# Nanobody mutations at the surface of a Vibrio DUF2492 protein

The target is a DUF2492 family protein from Vibrio.

Target sequence: MSRSVHGHKVMDLLSESDKVFNKVEFLKEMAITFGEDAAFHTCSEKELSAEGLIDLLLNKGKFIESENGLTMAANSRCDH

Starting nanobody, numbered sequentially along the chain: QVQLQESGGGLVQPGGSLRLSCAASGRIDDNYVWSWFRQAPGKEREFVAVAFWKSGRTFYADSVQGRFTVSRDDAKNTVYLQMNSLKPEDTAVYYCAIERVGLYRRPDSYWGQGTQVTVSS

This is the structural model for those sequences.
């Protein structure tokens, strides 16, 4: 079982990529980067699945999902 | 460290099937994933499928879901891509790649030389 991964590392993965990912593609990239069995956390939530973390970040407005895929919301960094 | 060799490409009619092979030389452990990509003339290389060695979990591009299947033969260090119900838009050079997982950064990819698949009447 891998160690828990902070959501900031996931946000870095999205923002540092030259590629545009839809949600399924980004789930694949998270599994490759952090390991298939990784758990995730934020300052307020623990033991999130990869999909759970993506959904949390979408719900908080940190990620935007559009027909073009997932992107970071403007000024979303350093919110904690 | 690991060298990859694809084989099994060829010419096939629409609706036909092919099975591609990707054989690895050298030692690999279960911390790698095996991926298939393809590149049609004048287009960017696109993801086709990935299989995680440890769990056997697979992911497929939407364009091939339900038609392509990844499998493996652990004794031969070989991964297969079974391609069924082939369409002209599947025409491309197909590449096998491996990537180390869990590094908390972009992994380096190791690629084969590619095998041509042509689907044509």
């Amino acid at each position: 079982m891998s160690r828990s991964v902070h959501g900031h590392k996931v946000m870095d993965l999205l923002s540092e990529s030259d590629k545009v990912f839809n949600k399924v593609e980004f789930l694949k990239e998270m599994a490759i980067t952090f390991g298939e069995d990784a758990a995730f956390h934020t300052c307020s939530e623990k033991e999130l699945s990869a999909e759970g973390l993506i959904d949390l970040l979408l719900n908080k407005g940190k990620f935007i999902e559009s027909e073009n895929g997932l992107t970071m919301a403007a000024n979303s960094r350093c919110d904690h | 460290q690991v060298q990859l060799q694809e084989s099994g490409g060829g010419l096939v009619q629409p609706g036909g099937s092919l099975r591609l092979s990707c054989a690895a030389s050298g030692r690999i452990d279960d911390n790698y994933v095996w991926s298939w990509f393809r590149q049609a003339p004048g287009k960017e290389r696109e993801f086709v499928a990935v299989a995680f060695w440890k769990s056997g979990r697979t992911f497929y591009a939407d364009s091939v879901q339900g038609r392509f299947t990844v499998s493996r033969d652990d004794a031969k260090n070989t991964v297969y891509l079974q391609m069924n119900s082939l369409k002209p838009e599947d025409t491309a050079v197909y590449y096998c790649a491996i990537e180390r997982v869990g590094l908390y950064r972009r992994p380096d990819s190791y690629w084969g030389q590619g095998t041509q698949v042509t689907v044509s009447s």

All structures and binding outcomes here come from computation, not experiment.

## Step 1: W53V + K54R

The CDR2 pair W53V + K54R is predicted to be beneficial and is kept. Neither original residue has a steady target contact, nor does V53, but R54 forms a salt bridge with target D37. Arginine's longer reach may explain the gain, although the mutations are not tested separately.

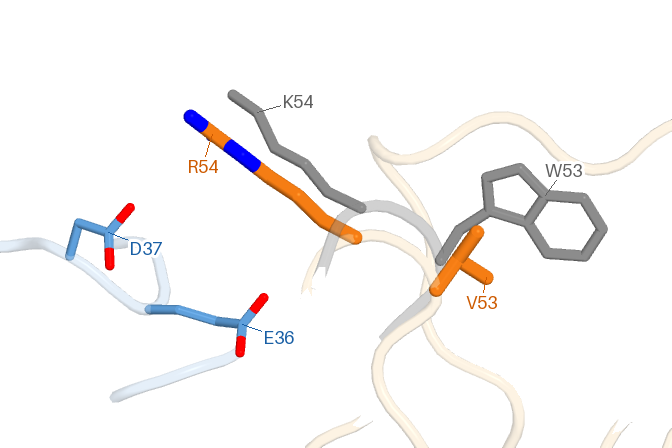
K54R and W53V near target E36 and D37, with old side chains gray, new ones orange and target residues blue. Here and below, any dashes link polar atoms that lie close in one sampled model; a bond that most other predictions lack is treated as absent in the text.

## Step 2: G102S

G102S, in CDR3, brings a large predicted loss and is discarded. G102 makes a backbone hydrogen bond with target I32, whereas the serine variant cannot be placed reliably on the target. The loop may need a backbone shape that glycine adopts most easily.

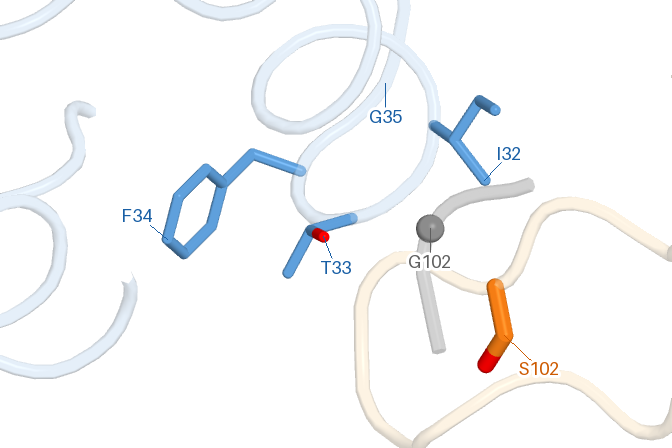
G102S, superimposed on the earlier pose, beside target residues I32 to G35.

## Step 3: V50I + R100Y

V50I + R100Y is computed to be strongly unfavorable and is dropped. V50 in CDR2 rests against target K28, while R100 in CDR3 only grazes target I32. The variant has no dependable binding mode, so its contacts cannot show which mutation is responsible.

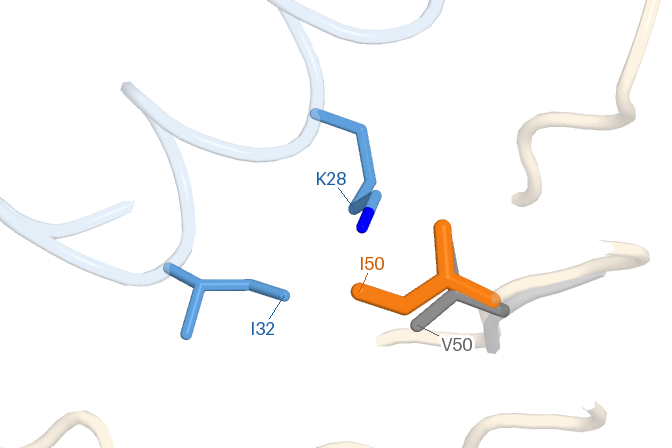
V50I, superimposed on the earlier pose, near target K28 and I32.

## Step 4: R106F

With R106F, the nanobody is predicted to bind far worse, so arginine stays. At this stage, R106 in CDR3 pairs with target E29 and lies against I32, despite the like charge of target K28 nearby. Phenylalanine cannot form that salt bridge, which may contribute to the variant's uncertain placement.

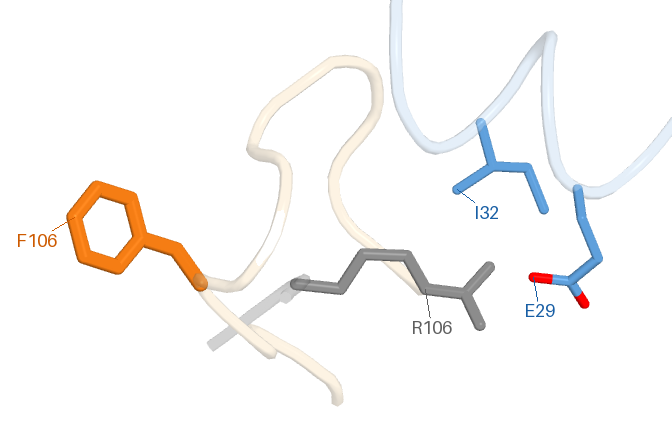
R106F, superimposed on the earlier pose, near target E29 and I32.

## Step 5: S55G + R106K

S55G + R106K is predicted to be highly deleterious and is rejected. Glycine removes the CDR2 hydroxyl that hydrogen-bonds to target E36, while lysine keeps the charge of R106 but changes its geometry. No reliable complex emerges, and either mutation could be the cause.

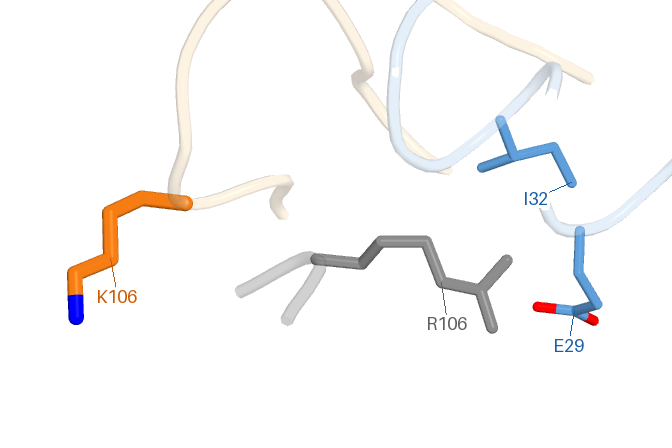
R106K, superimposed on the earlier pose, near target E29 and I32.

## Step 6: V33A

V33A, in CDR1, gives a predicted gain and joins the best design so far. Valine sits against target I32, which alanine scarcely reaches, but binder E99 now contacts I32. The smaller side chain may let CDR3 settle around this hydrophobic residue.

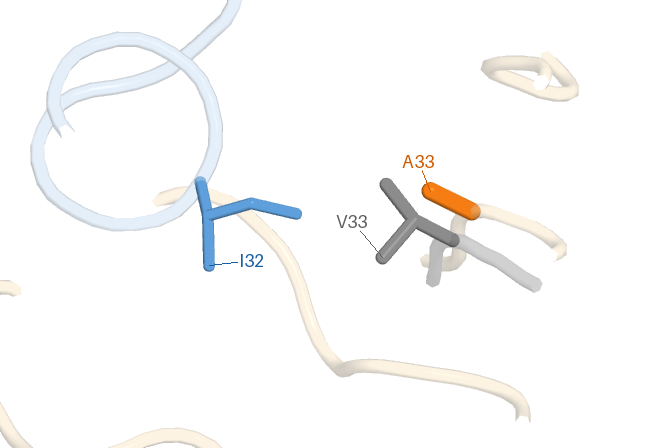
V33A beside target I32.

## Step 7: R54M + Y104Q

R54M + Y104Q is predicted to be neutral and is not adopted. Methionine gives up the salt bridge to target D37. In CDR3, glutamine loses tyrosine's hydrogen bond to target R3 and its contact with F34, but retains the backbone bond to T33.

New contacts may compensate: binder F47 meets target E25, and binder E99 pairs with target K28. However, E99 also approaches the like-charged target E29, and binder F59 leaves target L27.

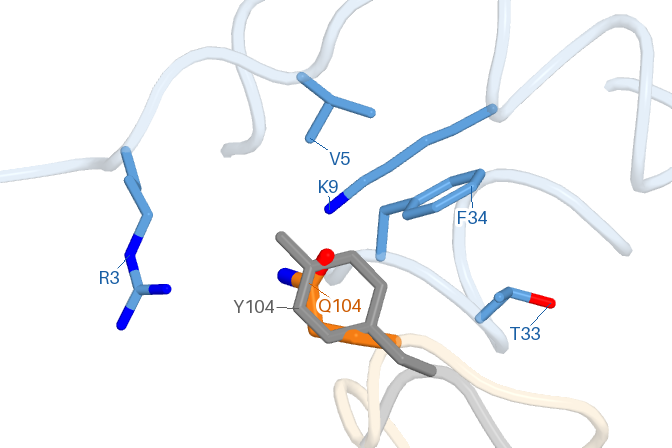
Y104Q near target R3, V5, K9, T33 and F34.

## Step 8: G102L + L103Q

G102L + L103Q is inferior by the score and is set aside. L102 keeps the backbone bond to target I32 and adds contact with F34 and G35, so a side chain can fit here. Yet Q103 loses leucine's light touch on the target, and binder Y104 loses its backbone bond to target T33. That disturbance may outweigh the added packing and a salt bridge gained between binder E99 and target K28.

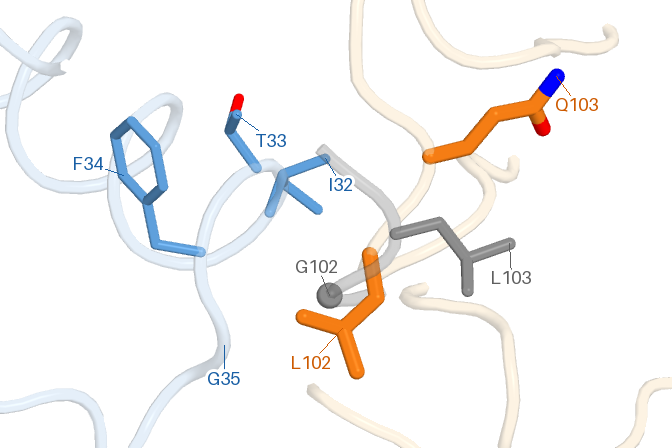
G102L and L103Q along target residues I32 to G35.

## Step 9: S55T + R57K

The CDR2 pair S55T + R57K is computed to be favorable and is carried forward. Threonine preserves the hydrogen bond to target E36 and adds packing, plausibly through its extra methyl group. K57 bonds to the E36 backbone, which arginine only brushed. Elsewhere, binder F47 gains contact with target E25 and binder E99 pairs with target K28, while binder V101 eases off target I32.

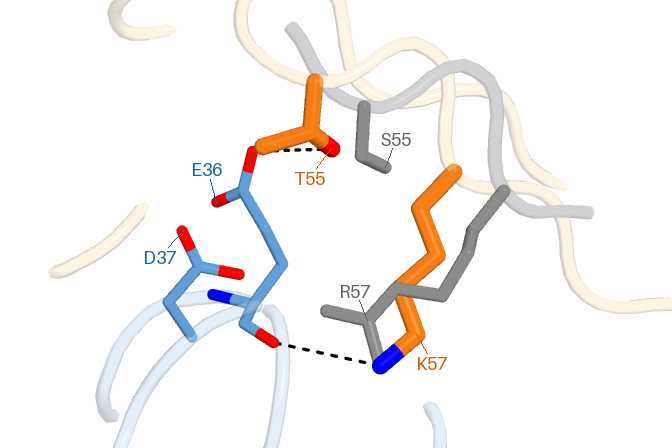
S55T and R57K near target E36 and D37.

## Step 10: F59I + D108E

F59I + D108E is superior by the score and becomes the best design so far. In CDR2, isoleucine keeps phenylalanine's contact with target K28 but gives up L27. CDR3 position 108 has no steady contact before or after, so the contacts do not explain the gain.

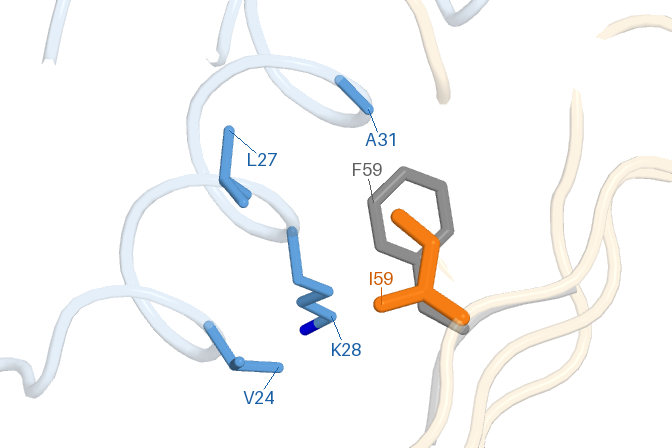
F59I near target V24, L27, K28 and A31.

## Step 11: K57R + V101A

K57R + V101A produces a large predicted loss and is discarded. Restoring arginine removes the bond to the target E36 backbone. In CDR3, V101 lightly touches target A31, I32, G35 and E36, whereas alanine grazes only I32. Binder I59, E99 and L103 also lose contacts, suggesting a wider shift, although binder F47 gains one with target V24.

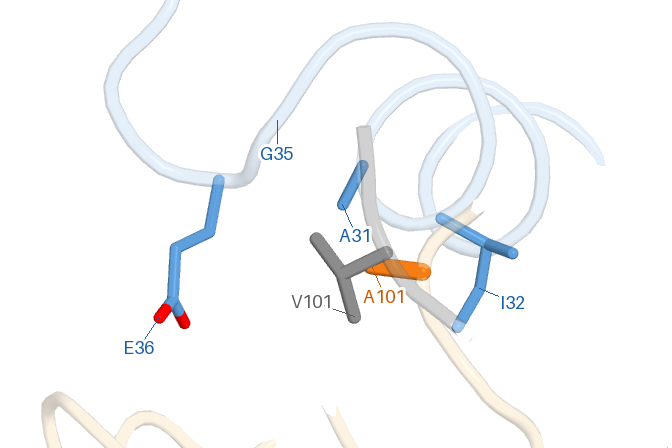
V101A near target A31, I32, G35 and E36.

## Step 12: E99R + Y104F

The CDR3 pair E99R + Y104F is predicted to bind far worse and is rejected, with no trustworthy placement on the target. Arginine replaces the acidic partner of target K28 with a like charge. Phenylalanine removes only the hydroxyl of Y104, which lies against target V5, K9 and F34. Charge reversal is the likelier cause, but it is not isolated.

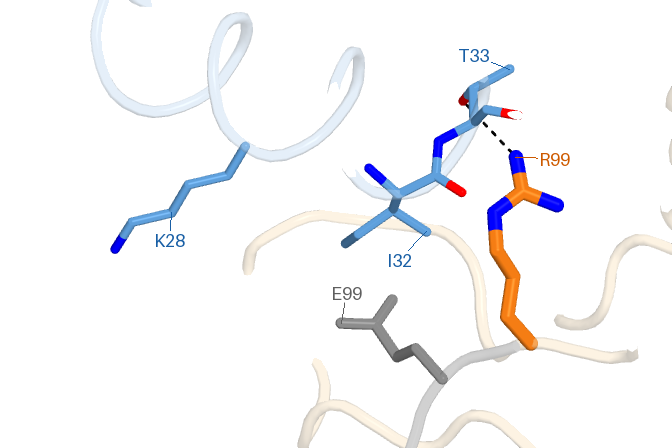
E99R, superimposed on the earlier pose, near target K28, I32 and T33.

## Step 13: R54L + L103F

R54L + L103F is predicted to be deleterious and is not kept. R54 by now forms salt bridges with target E36 and D37, which leucine cannot replace, and F103 lacks the backbone bond of L103 to target T33. Neighboring CDR3 contacts are rearranged too. Since R54M was tolerated in step 7, the lost charge may not be the whole explanation.

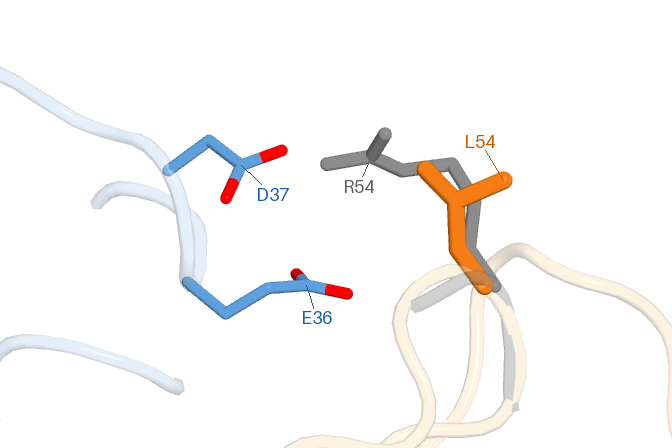
R54L near target E36 and D37.

## Step 14: V101A

V101A alone is computed to be strongly unfavorable, so valine remains. Alanine packs against target I32 but lacks valine's other light contacts, and binder K57 loses its bond to the target E36 backbone. Valine may help brace CDR3 and CDR2 against the target. This mutation could by itself account for the loss in step 11.

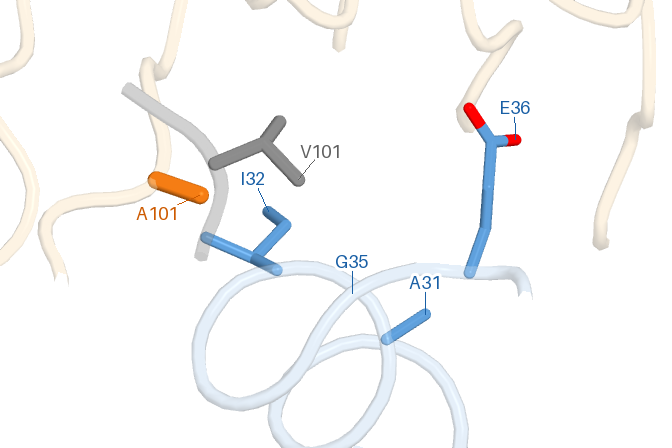
V101A beside target A31, I32, G35 and E36.

## Step 15: E99D + R106P

E99D + R106P is predicted to be neutral and is not retained. The shorter aspartate still contacts target I32, but loses both the attraction to K28 and the repulsion from E29, which may roughly cancel. Unlike in step 4, R106 has no steady contact to lose. P106 reaches target L13, and binder P107 gains contact with target E29.

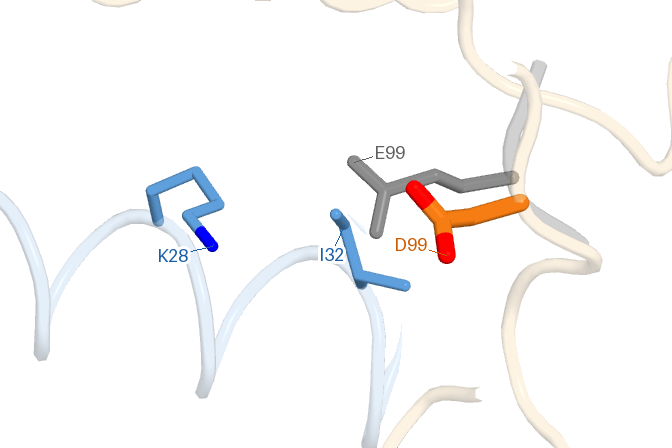
E99D near target K28 and I32.

## Step 16: S109T

S109T, in CDR3, gives neither a predicted gain nor a loss, and serine stays. Neither residue steadily contacts the target. Binder R105 gains salt bridges to target D12 and E16, perhaps offsetting contacts lost by binder L103, Y104 and P107.

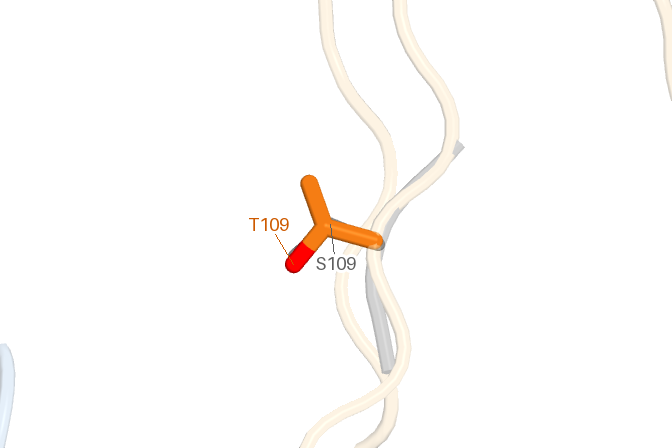
S109T, with no target residue close enough to be drawn.

## Step 17: A33F + L103G

A33F + L103G is far inferior by the score and is dropped. F33 presses on target I32, while binder E99 loses its salt bridge to target K28, consistent with the crowding suggested by step 6. G103 also loses the backbone bond to target T33, and binder F47 leaves target E25. Either mutation may contribute.

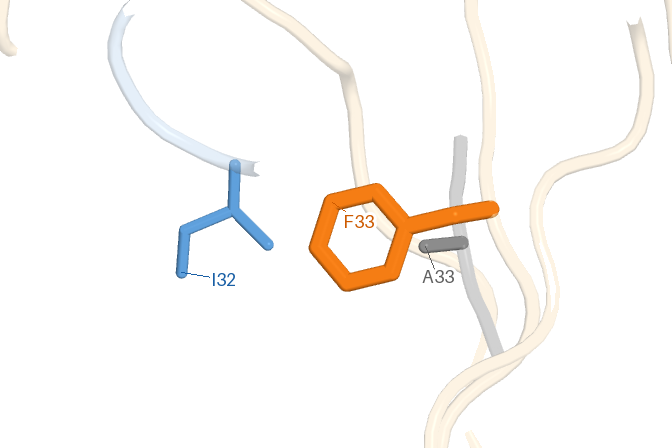
A33F beside target I32.

## Step 18: K57Y + Y104N

K57Y + Y104N is predicted to be neutral, leaving the best design so far unchanged. Y57 trades a hydrogen bond to the target E36 backbone for packing on that residue. N104 loses contact with target V5, K9 and F34 but keeps the backbone bond to T33. As in step 7, that bond appears to matter more than the aromatic ring.

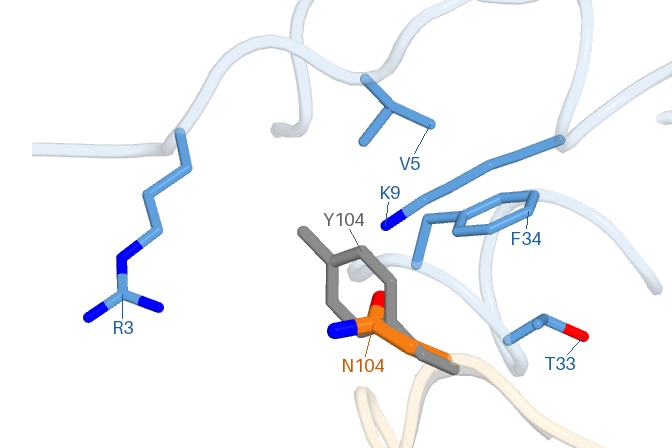
Y104N near target R3, V5, K9, T33 and F34.

## The final design and what the target favors

The overall best design comes from step 10 and carries V33A + W53V + K54R + S55T + R57K + F59I + D108E. It is predicted to bind far better than the starting nanobody, with a confidently modeled interface.

Final sequence: QVQLQESGGGLVQPGGSLRLSCAASGRIDDNYAWSWFRQAPGKEREFVAVAFVRTGKTIYADSVQGRFTVSRDDAKNTVYLQMNSLKPEDTAVYYCAIERVGLYRRPESYWGQGTQVTVSS

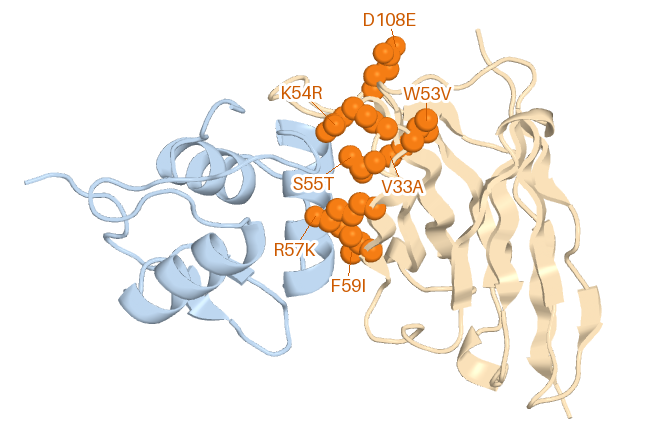
The final complex, with the target pale blue, the binder pale orange and side chains that differ from the start as orange spheres.

The predictions favor a binder that surrounds target I32, here with F52, E99 and P107, while leaving position 33 small. Binder G102, L103 and Y104 form backbone bonds with target I32 and T33. Glycine at 102, leucine at 103 and valine at 101 are preferred over the alternatives tried, whereas 104 tolerates polar amides in the pairs tested.

The acidic target residues E36 and D37 suit cationic and hydrogen-bonding partners, supplied by binder R54, T55 and K57, although neutral pairs suggest some latitude at 54 and 57. Target K28 suits hydrophobic packing along its side chain, from framework F47 and CDR2 V50 and I59, with an acidic residue at binder 99.

The clearest mutations to avoid are V101A and G102S, along with R106F while that arginine engages target E29. On the weaker evidence of paired mutations, the predictions also disfavor bulk at binder position 33, positive charge at 99 and replacement of L103.